Designing a nanobody against a cyanobacterial FeoC domain protein

The target is a transcriptional regulator HTH-type FeoC domain-containing protein from Cyanophyceae: MILTEIQNFLINYHRVSLAEMEQHFHMDGDALRQMLNKLIKKGRVRKLSKAEKCHSCTSCNPETLEFYEWIDRASH

The starting nanobody, numbered sequentially rather than by an antibody scheme: QVQLAESGGGLVQPGGSLRLSCSASGGDFINYIMGWYRQAPGKQRELVASIPAGDIRRTNYADSVKGRFTISRDNVEKRVYLEMNNLKPEDTAVYYCNAKRPFSEYWGQGTQVTVSS

The predicted pose of the binder on its target:
Amino acid sequence: MILTEIQNFLINYHRVSLAEMEQHFHMDGDALRQMLNKLIKKGRVRKLSKAEKCHSCTSCNPETLEFYEWIDRASH
Amino acid sequence: QVQLAESGGGLVQPGGSLRLSCSASGGDFINYIMGWYRQAPGKQRELVASIPAGDIRRTNYADSVKGRFTISRDNVEKRVYLEMNNLKPEDTAVYYCNAKRPFSEYWGQGTQVTVSS
């Protein structure tokens, strides 16, 4: 149930921060990370690196920049 | 804070083509869903096309424009494009650029597209 809701949120927005998910689902970050890790293990979601989310930024705070991206793989 | 500016609108004959451009400033462009909406006089604003954040290429189109319009983005130059081919009088509207995140949404001022002989 909740894992499906997290998946649909990522499908709709494609790229979201952990903070945005915490706000939307009213869940703490550790609980969300556990569920996101399940989606990552399945190859449906990936966690972005610092470089991917902050292309030109020199003052990015790693603690505030946890982003996850939906992997839309139309593979066999 | 994201600021959006559209350009490329104008008057074109039926069957013609236009390319709309949207420049973004502020914010982290790559992380926004970008879209084109349009509003004709007396009608509600409608989604024309959208393109996801990042490098994902799964685009969405309104049924009325599929096969004729193409959305694309340039994450380096922070621009979004709408290539409009085989334009019809029904495509006449103000076209708006949109940038969206779960708790933030920004709009441009709009650019007029008029398709008339």

All structures and binding outcomes here are computer predictions, not measurements.

1. The first mutant paired I33Q in the nanobody's CDR1 with P52T in CDR2. The starting design could not be placed reliably on the target, so neither old residue had contacts to describe. Predicted affinity increased, and this mutant became the template. Q33 hydrogen-bonded to target N12 and packed against N12 and Y13, while T52 rested on target I11 and N12. Polar side chains plausibly suit this partly polar helix, though the gain could not be assigned to either mutation alone.

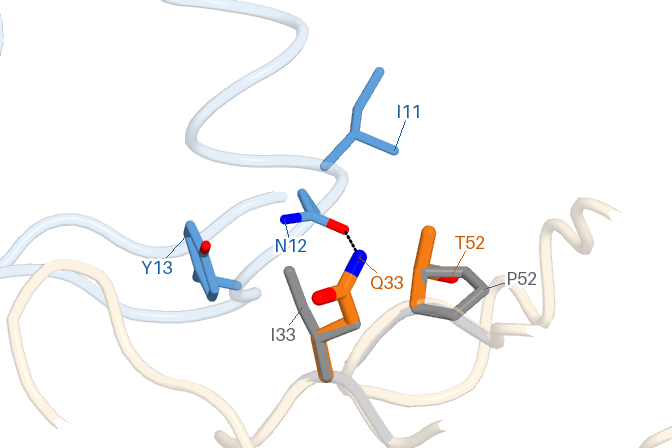
I33Q and P52T by target I11, N12 and Y13, with the old binder laid onto the new pose, old side chains in gray, new ones in orange and target residues in blue. Dashes in these pictures mark polar contacts in a single prediction; the discussion ignores those that don't recur across predictions.

2. Q33T shortened the glutamine that bonded to target N12 and leaned on Y13. The mutant was a poorer predicted binder and had no dependable pose. Threonine can also form hydrogen bonds, but it probably lacked the reach of glutamine. Q33 stayed.

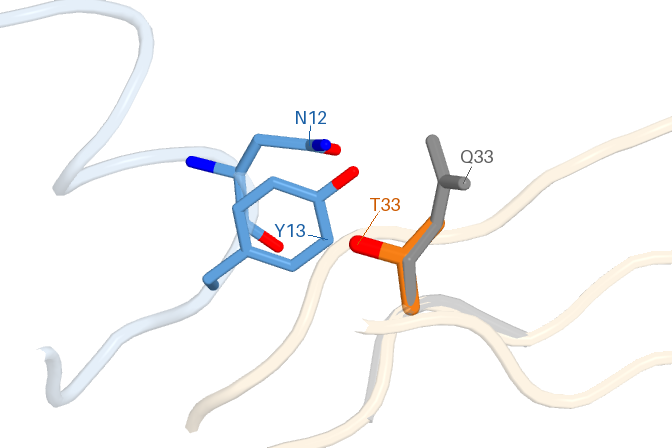
Q33T beside target N12 and Y13, with the mutant laid onto the template's pose.

3. In CDR2, I56W replaced an isoleucine lying against target I11, W70 and D72. Predicted affinity decreased, so the template was unchanged. The model no longer settled on a binding position, perhaps because the large indole ring did not fit among these residues.

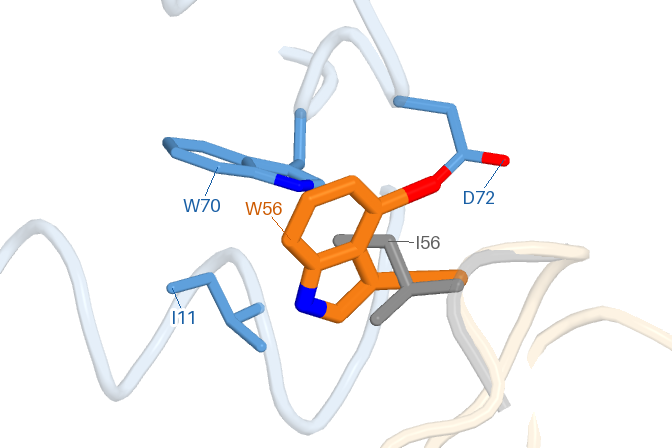
I56W with target I11, W70 and D72.

4. I56T swapped the same isoleucine, with its contacts to target I11, W70 and D72, for a smaller, polar residue. This time predicted affinity was higher, and T56 was carried forward. It packed only on I11, so added contact did not explain the gain. A compact side chain with a hydroxyl may be easier to accommodate near the charged D72.

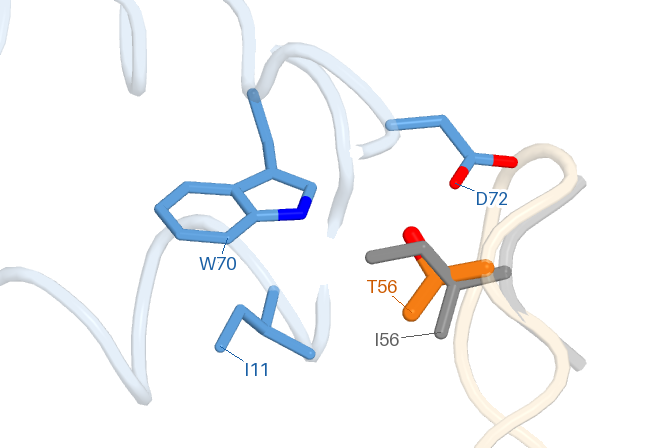
I56T with target I11, W70 and D72.

5. Back in CDR1, N31Y changed an asparagine that only grazed target Y13, H14 and R15. The result was a better predicted binder and the new template. Y31 packed against H14 and R15 and hydrogen-bonded to R15, suggesting that a broad ring covered these side chains better than a short amide. Elsewhere on the binder, R58 gained a hydrogen bond to target N8, A53 lost its packing on H14, and D55 came close to the similarly charged target D72.

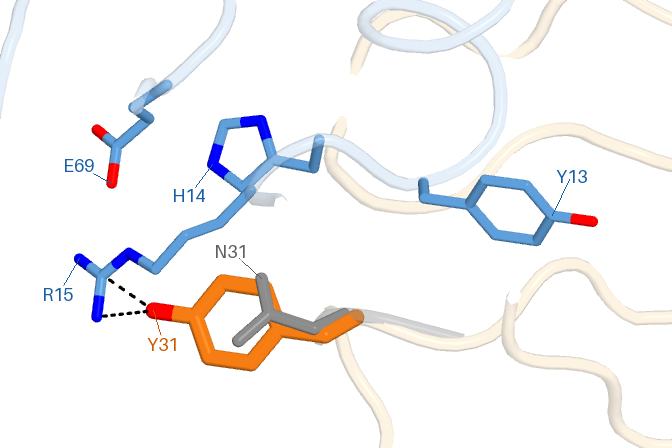
N31Y with target Y13, H14, R15 and E69.

6. D55Y replaced that CDR2 aspartate, whose negative charge sat near target D72. Predicted affinity rose, and the mutation joined the template. Y55 made only glancing contact with target H14 and D72, so relief of charge repulsion seems a likelier reason than new packing.

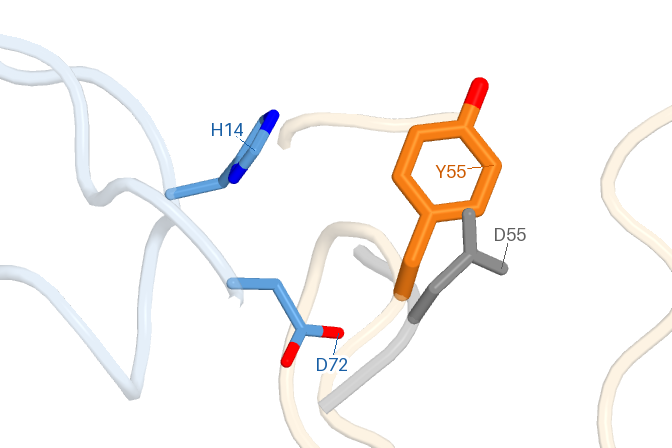
D55Y with target H14 and D72.

7. Next door, G54N added a side chain to a glycine that just brushed target H14. Predicted affinity fell sharply, and G54 was retained. N54 packed on H14 and hydrogen-bonded to it, but binder T56 lost a hydrogen bond to target W70 that it had acquired in the current template. The loop may need glycine's flexibility or small size to hold its other residues in place.

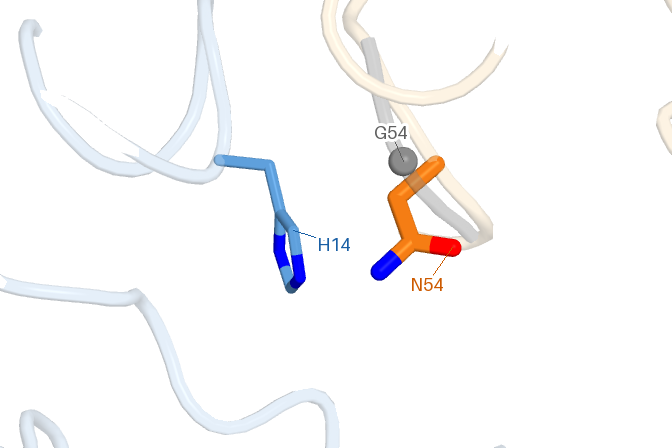
G54N beside target H14.

8. Y55L put leucine in place of the tyrosine that lightly touched target H14 and D72. Predicted affinity was lower, and Y55 stayed. L55 packed on D72 and formed a backbone hydrogen bond with it, so the contacts did not account for the decline. Both residues are neutral, which suggests that charge was not the whole story at this position.

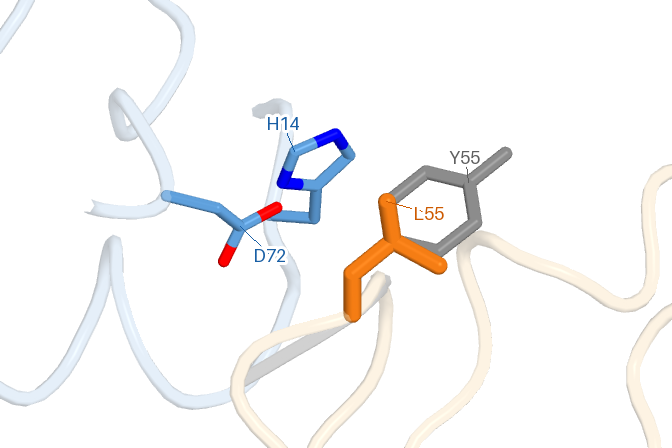
Y55L with target H14 and D72.

9. In CDR3, F103W enlarged a ring that lay against target E20, Q23 and H24. Predicted affinity was essentially unchanged, and the template kept F103. W103 packed on A19, E20 and Q23 and hydrogen-bonded to Q23, but no longer packed on H24. This helix seemed to accept either aromatic residue, with gains and losses roughly balancing.

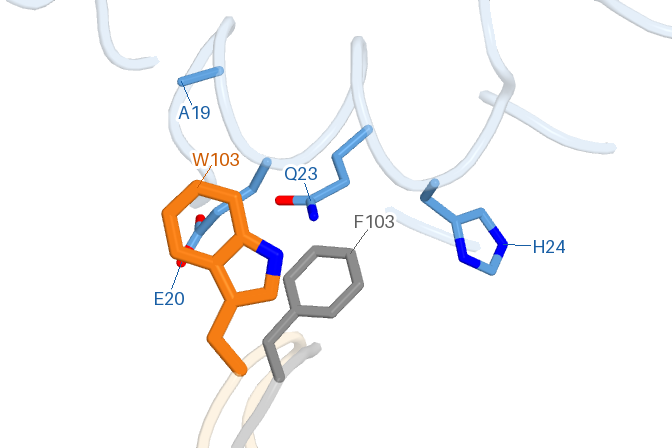
F103W with target A19, E20, Q23 and H24.

10. This mutant combined T56N with K100T in CDR3. In the template, T56 packed on target I11, hydrogen-bonded to W70 and made a backbone hydrogen bond with D72, while K100 only skimmed target Y13. The pair gave a much poorer predicted binder and was dropped. N56 kept only faint contact with its neighbors, and T100 still skimmed Y13. Binder Y55 now packed on D72, but R58 lost its bond to target N8. The contacts pointed toward position 56, although neither mutation was tested alone.

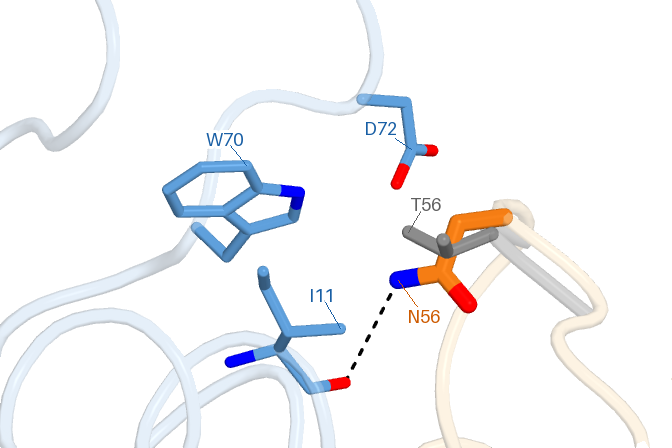
T56N with target I11, W70 and D72.

11. Y31F removed the hydroxyl from the tyrosine that packed on target H14 and R15 and hydrogen-bonded to R15. Predicted affinity held about level, and Y31 remained. F31 preserved the packing without the hydrogen bond, implying that the ring supplied most of the benefit here.

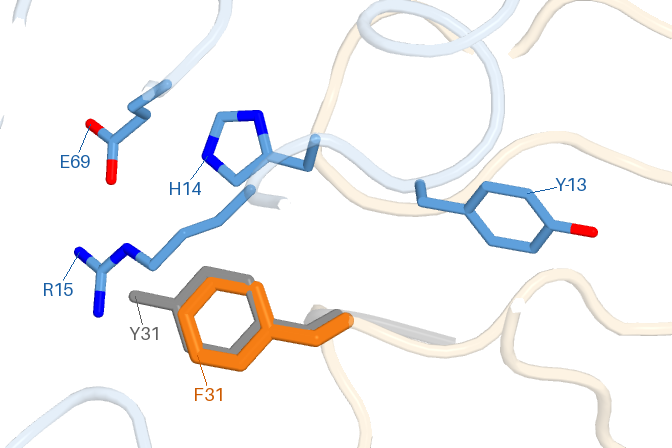
Y31F with target Y13, H14, R15 and E69.

12. R101I changed a CDR3 arginine that formed a salt bridge with target E20 and hydrogen-bonded to the backbone of Y13 and R15. Predicted affinity decreased steeply, so R101 was kept. I101 did little more than brush Y13. A short hydrocarbon can neither pair with a carboxylate nor donate hydrogen bonds to backbone carbonyls, which likely explains the loss.

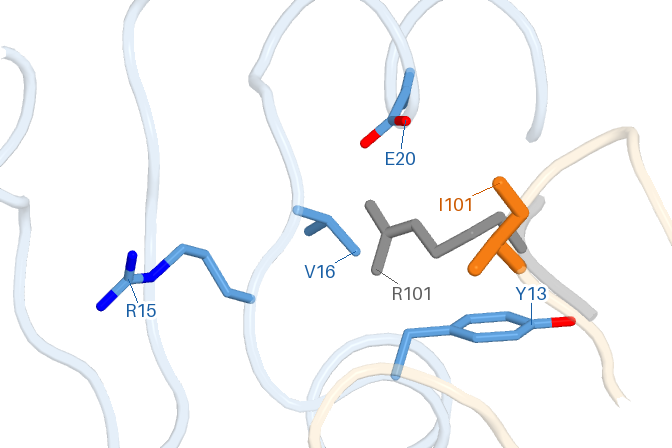
R101I with target Y13, R15, V16 and E20.

13. A53L and T56M went into CDR2 together. A53 packed on target Y13 and shared a backbone-to-backbone hydrogen bond with N12, while T56 contacted target I11, W70 and D72. Predicted affinity was far lower, and neither mutation was adopted. The binding pose became uncertain. Both side chains had grown, so crowding at either site could have been responsible.

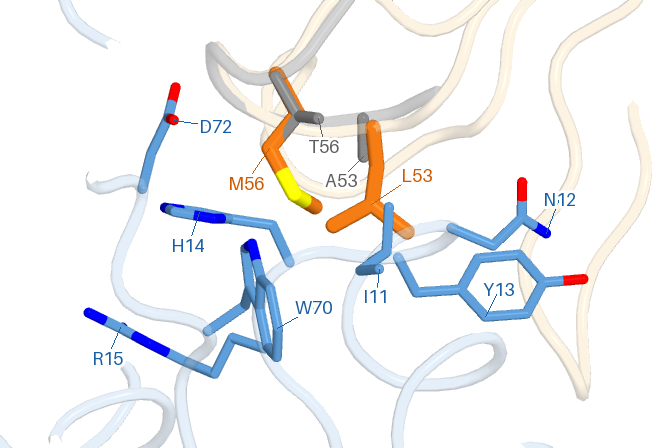
A53L and T56M with target I11, N12, Y13, H14, R15, W70 and D72, with the mutant laid onto the template's pose.

14. A53E altered only the alanine, which sat against target Y13 with its backbone bonded to that of N12. This was a far poorer predicted binder, with no reliable placement, and A53 stayed. Where two backbones approach so closely, there may be little room for a longer side chain, and burying a charge would add to the cost.

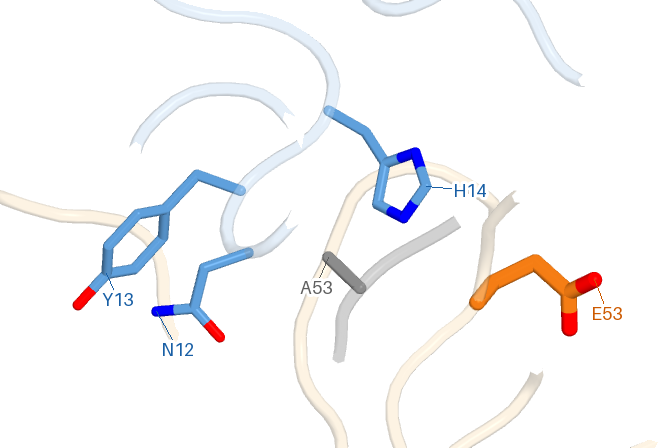
A53E with target N12, Y13 and H14.

15. I30T in CDR1 was paired with R101Y. I30 packed on target H14, and R101 engaged target E20 and the backbone of Y13 and R15. Predicted affinity dropped heavily, leaving the template as it was. The model could not dock this mutant with confidence. Losing the arginine may have been enough, as it was with R101I, but the effect of I30T could not be separated.

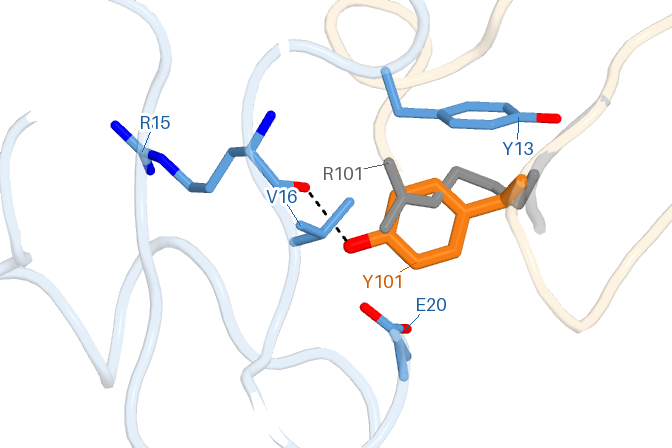
R101Y with target Y13, R15, V16 and E20.

16. T52G stripped away the CDR2 side chain that rested on target I11 and N12. Predicted affinity was much lower, and T52 was retained. G52 scarcely reached N12, and binder T56 lost its hydrogen bond to target W70. Threonine probably both filled space against the helix and steadied the rest of the loop.

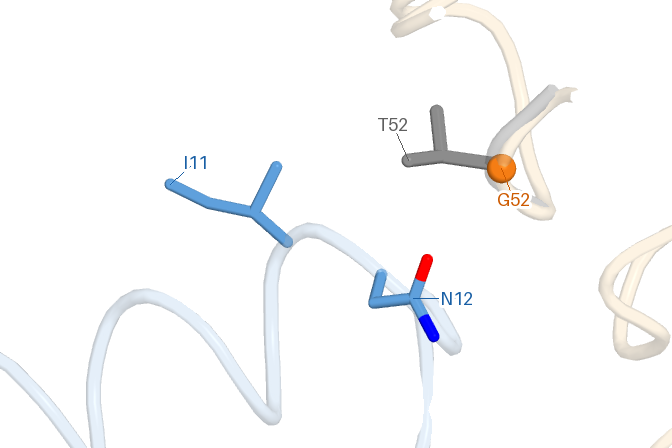
T52G with target I11 and N12.

17. T56D introduced a negative charge where threonine packed on target I11 and bonded to W70 and, through a backbone interaction, D72. Predicted affinity decreased, and T56 stayed. D56 kept a hydrogen bond to W70 but left I11 and pressed against D72, while binder R58 lost its bond to target N8. Repulsion between the aspartates was a likely cause, echoing position 55.

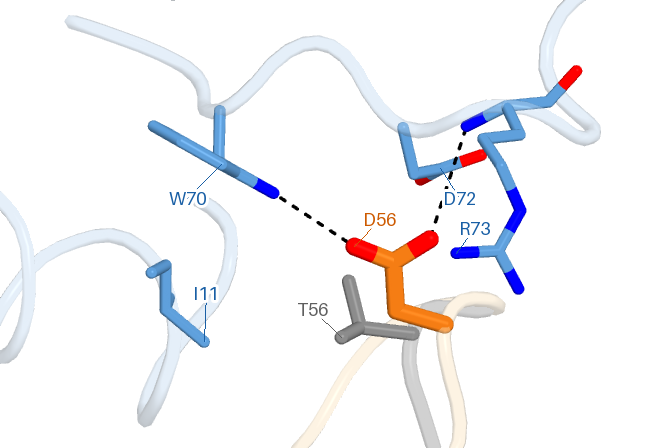
T56D with target I11, W70, D72 and R73.

The best design overall was mutant 6, carrying N31Y, I33Q, P52T, D55Y and I56T. It was a far better predicted binder than the start and had a confidently modelled interface.

Its sequence: QVQLAESGGGLVQPGGSLRLSCSASGGDFIYYQMGWYRQAPGKQRELVASITAGYTRRTNYADSVKGRFTISRDNVEKRVYLEMNNLKPEDTAVYYCNAKRPFSEYWGQGTQVTVSS

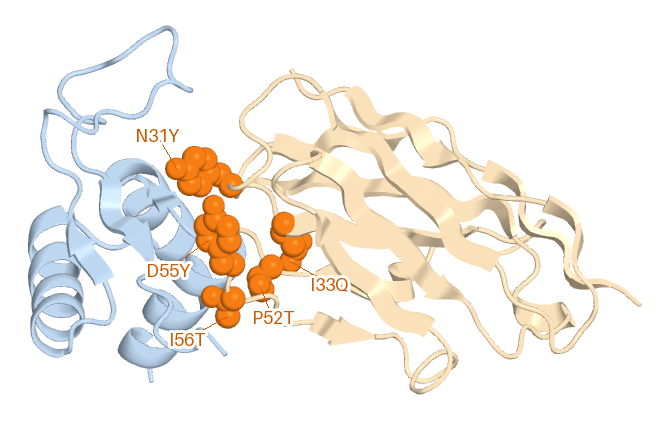
The whole final complex, with the target in pale blue, the binder in pale orange and side chains that differ from the start as orange spheres.

The predictions favor a binder that fits closely around target residues N8 to R15. Against I11, N12 and Y13, they favor the long polar side chain of binder Q33, the compact T52 and a small A53 that lets the backbones meet. Target H14 and R15 suit an aromatic ring at binder position 31, either tyrosine or phenylalanine. Binder I30 also packs on H14 and R58 bonds to N8, though neither was mutated alone.

In CDR3, the predictions favor arginine at 101, where it reaches both target E20 and the nearby backbone. Beside it, P102 packs on target F9, Y13 and E20, and either phenylalanine or tryptophan at 103 can cover the helix around Q23. Near target W70 and D72, the preferred binder residues are glycine at 54, tyrosine at 55 and a small, neutral threonine at 56.

The changes to avoid, by these predictions, are negative charge at binder positions 55 and 56, larger side chains at 53, 54 or 56, trimming Q33 or T52, and giving up R101. An extra hydrogen bond at the mutated site was no guarantee of higher predicted affinity, particularly when a neighboring contact was lost.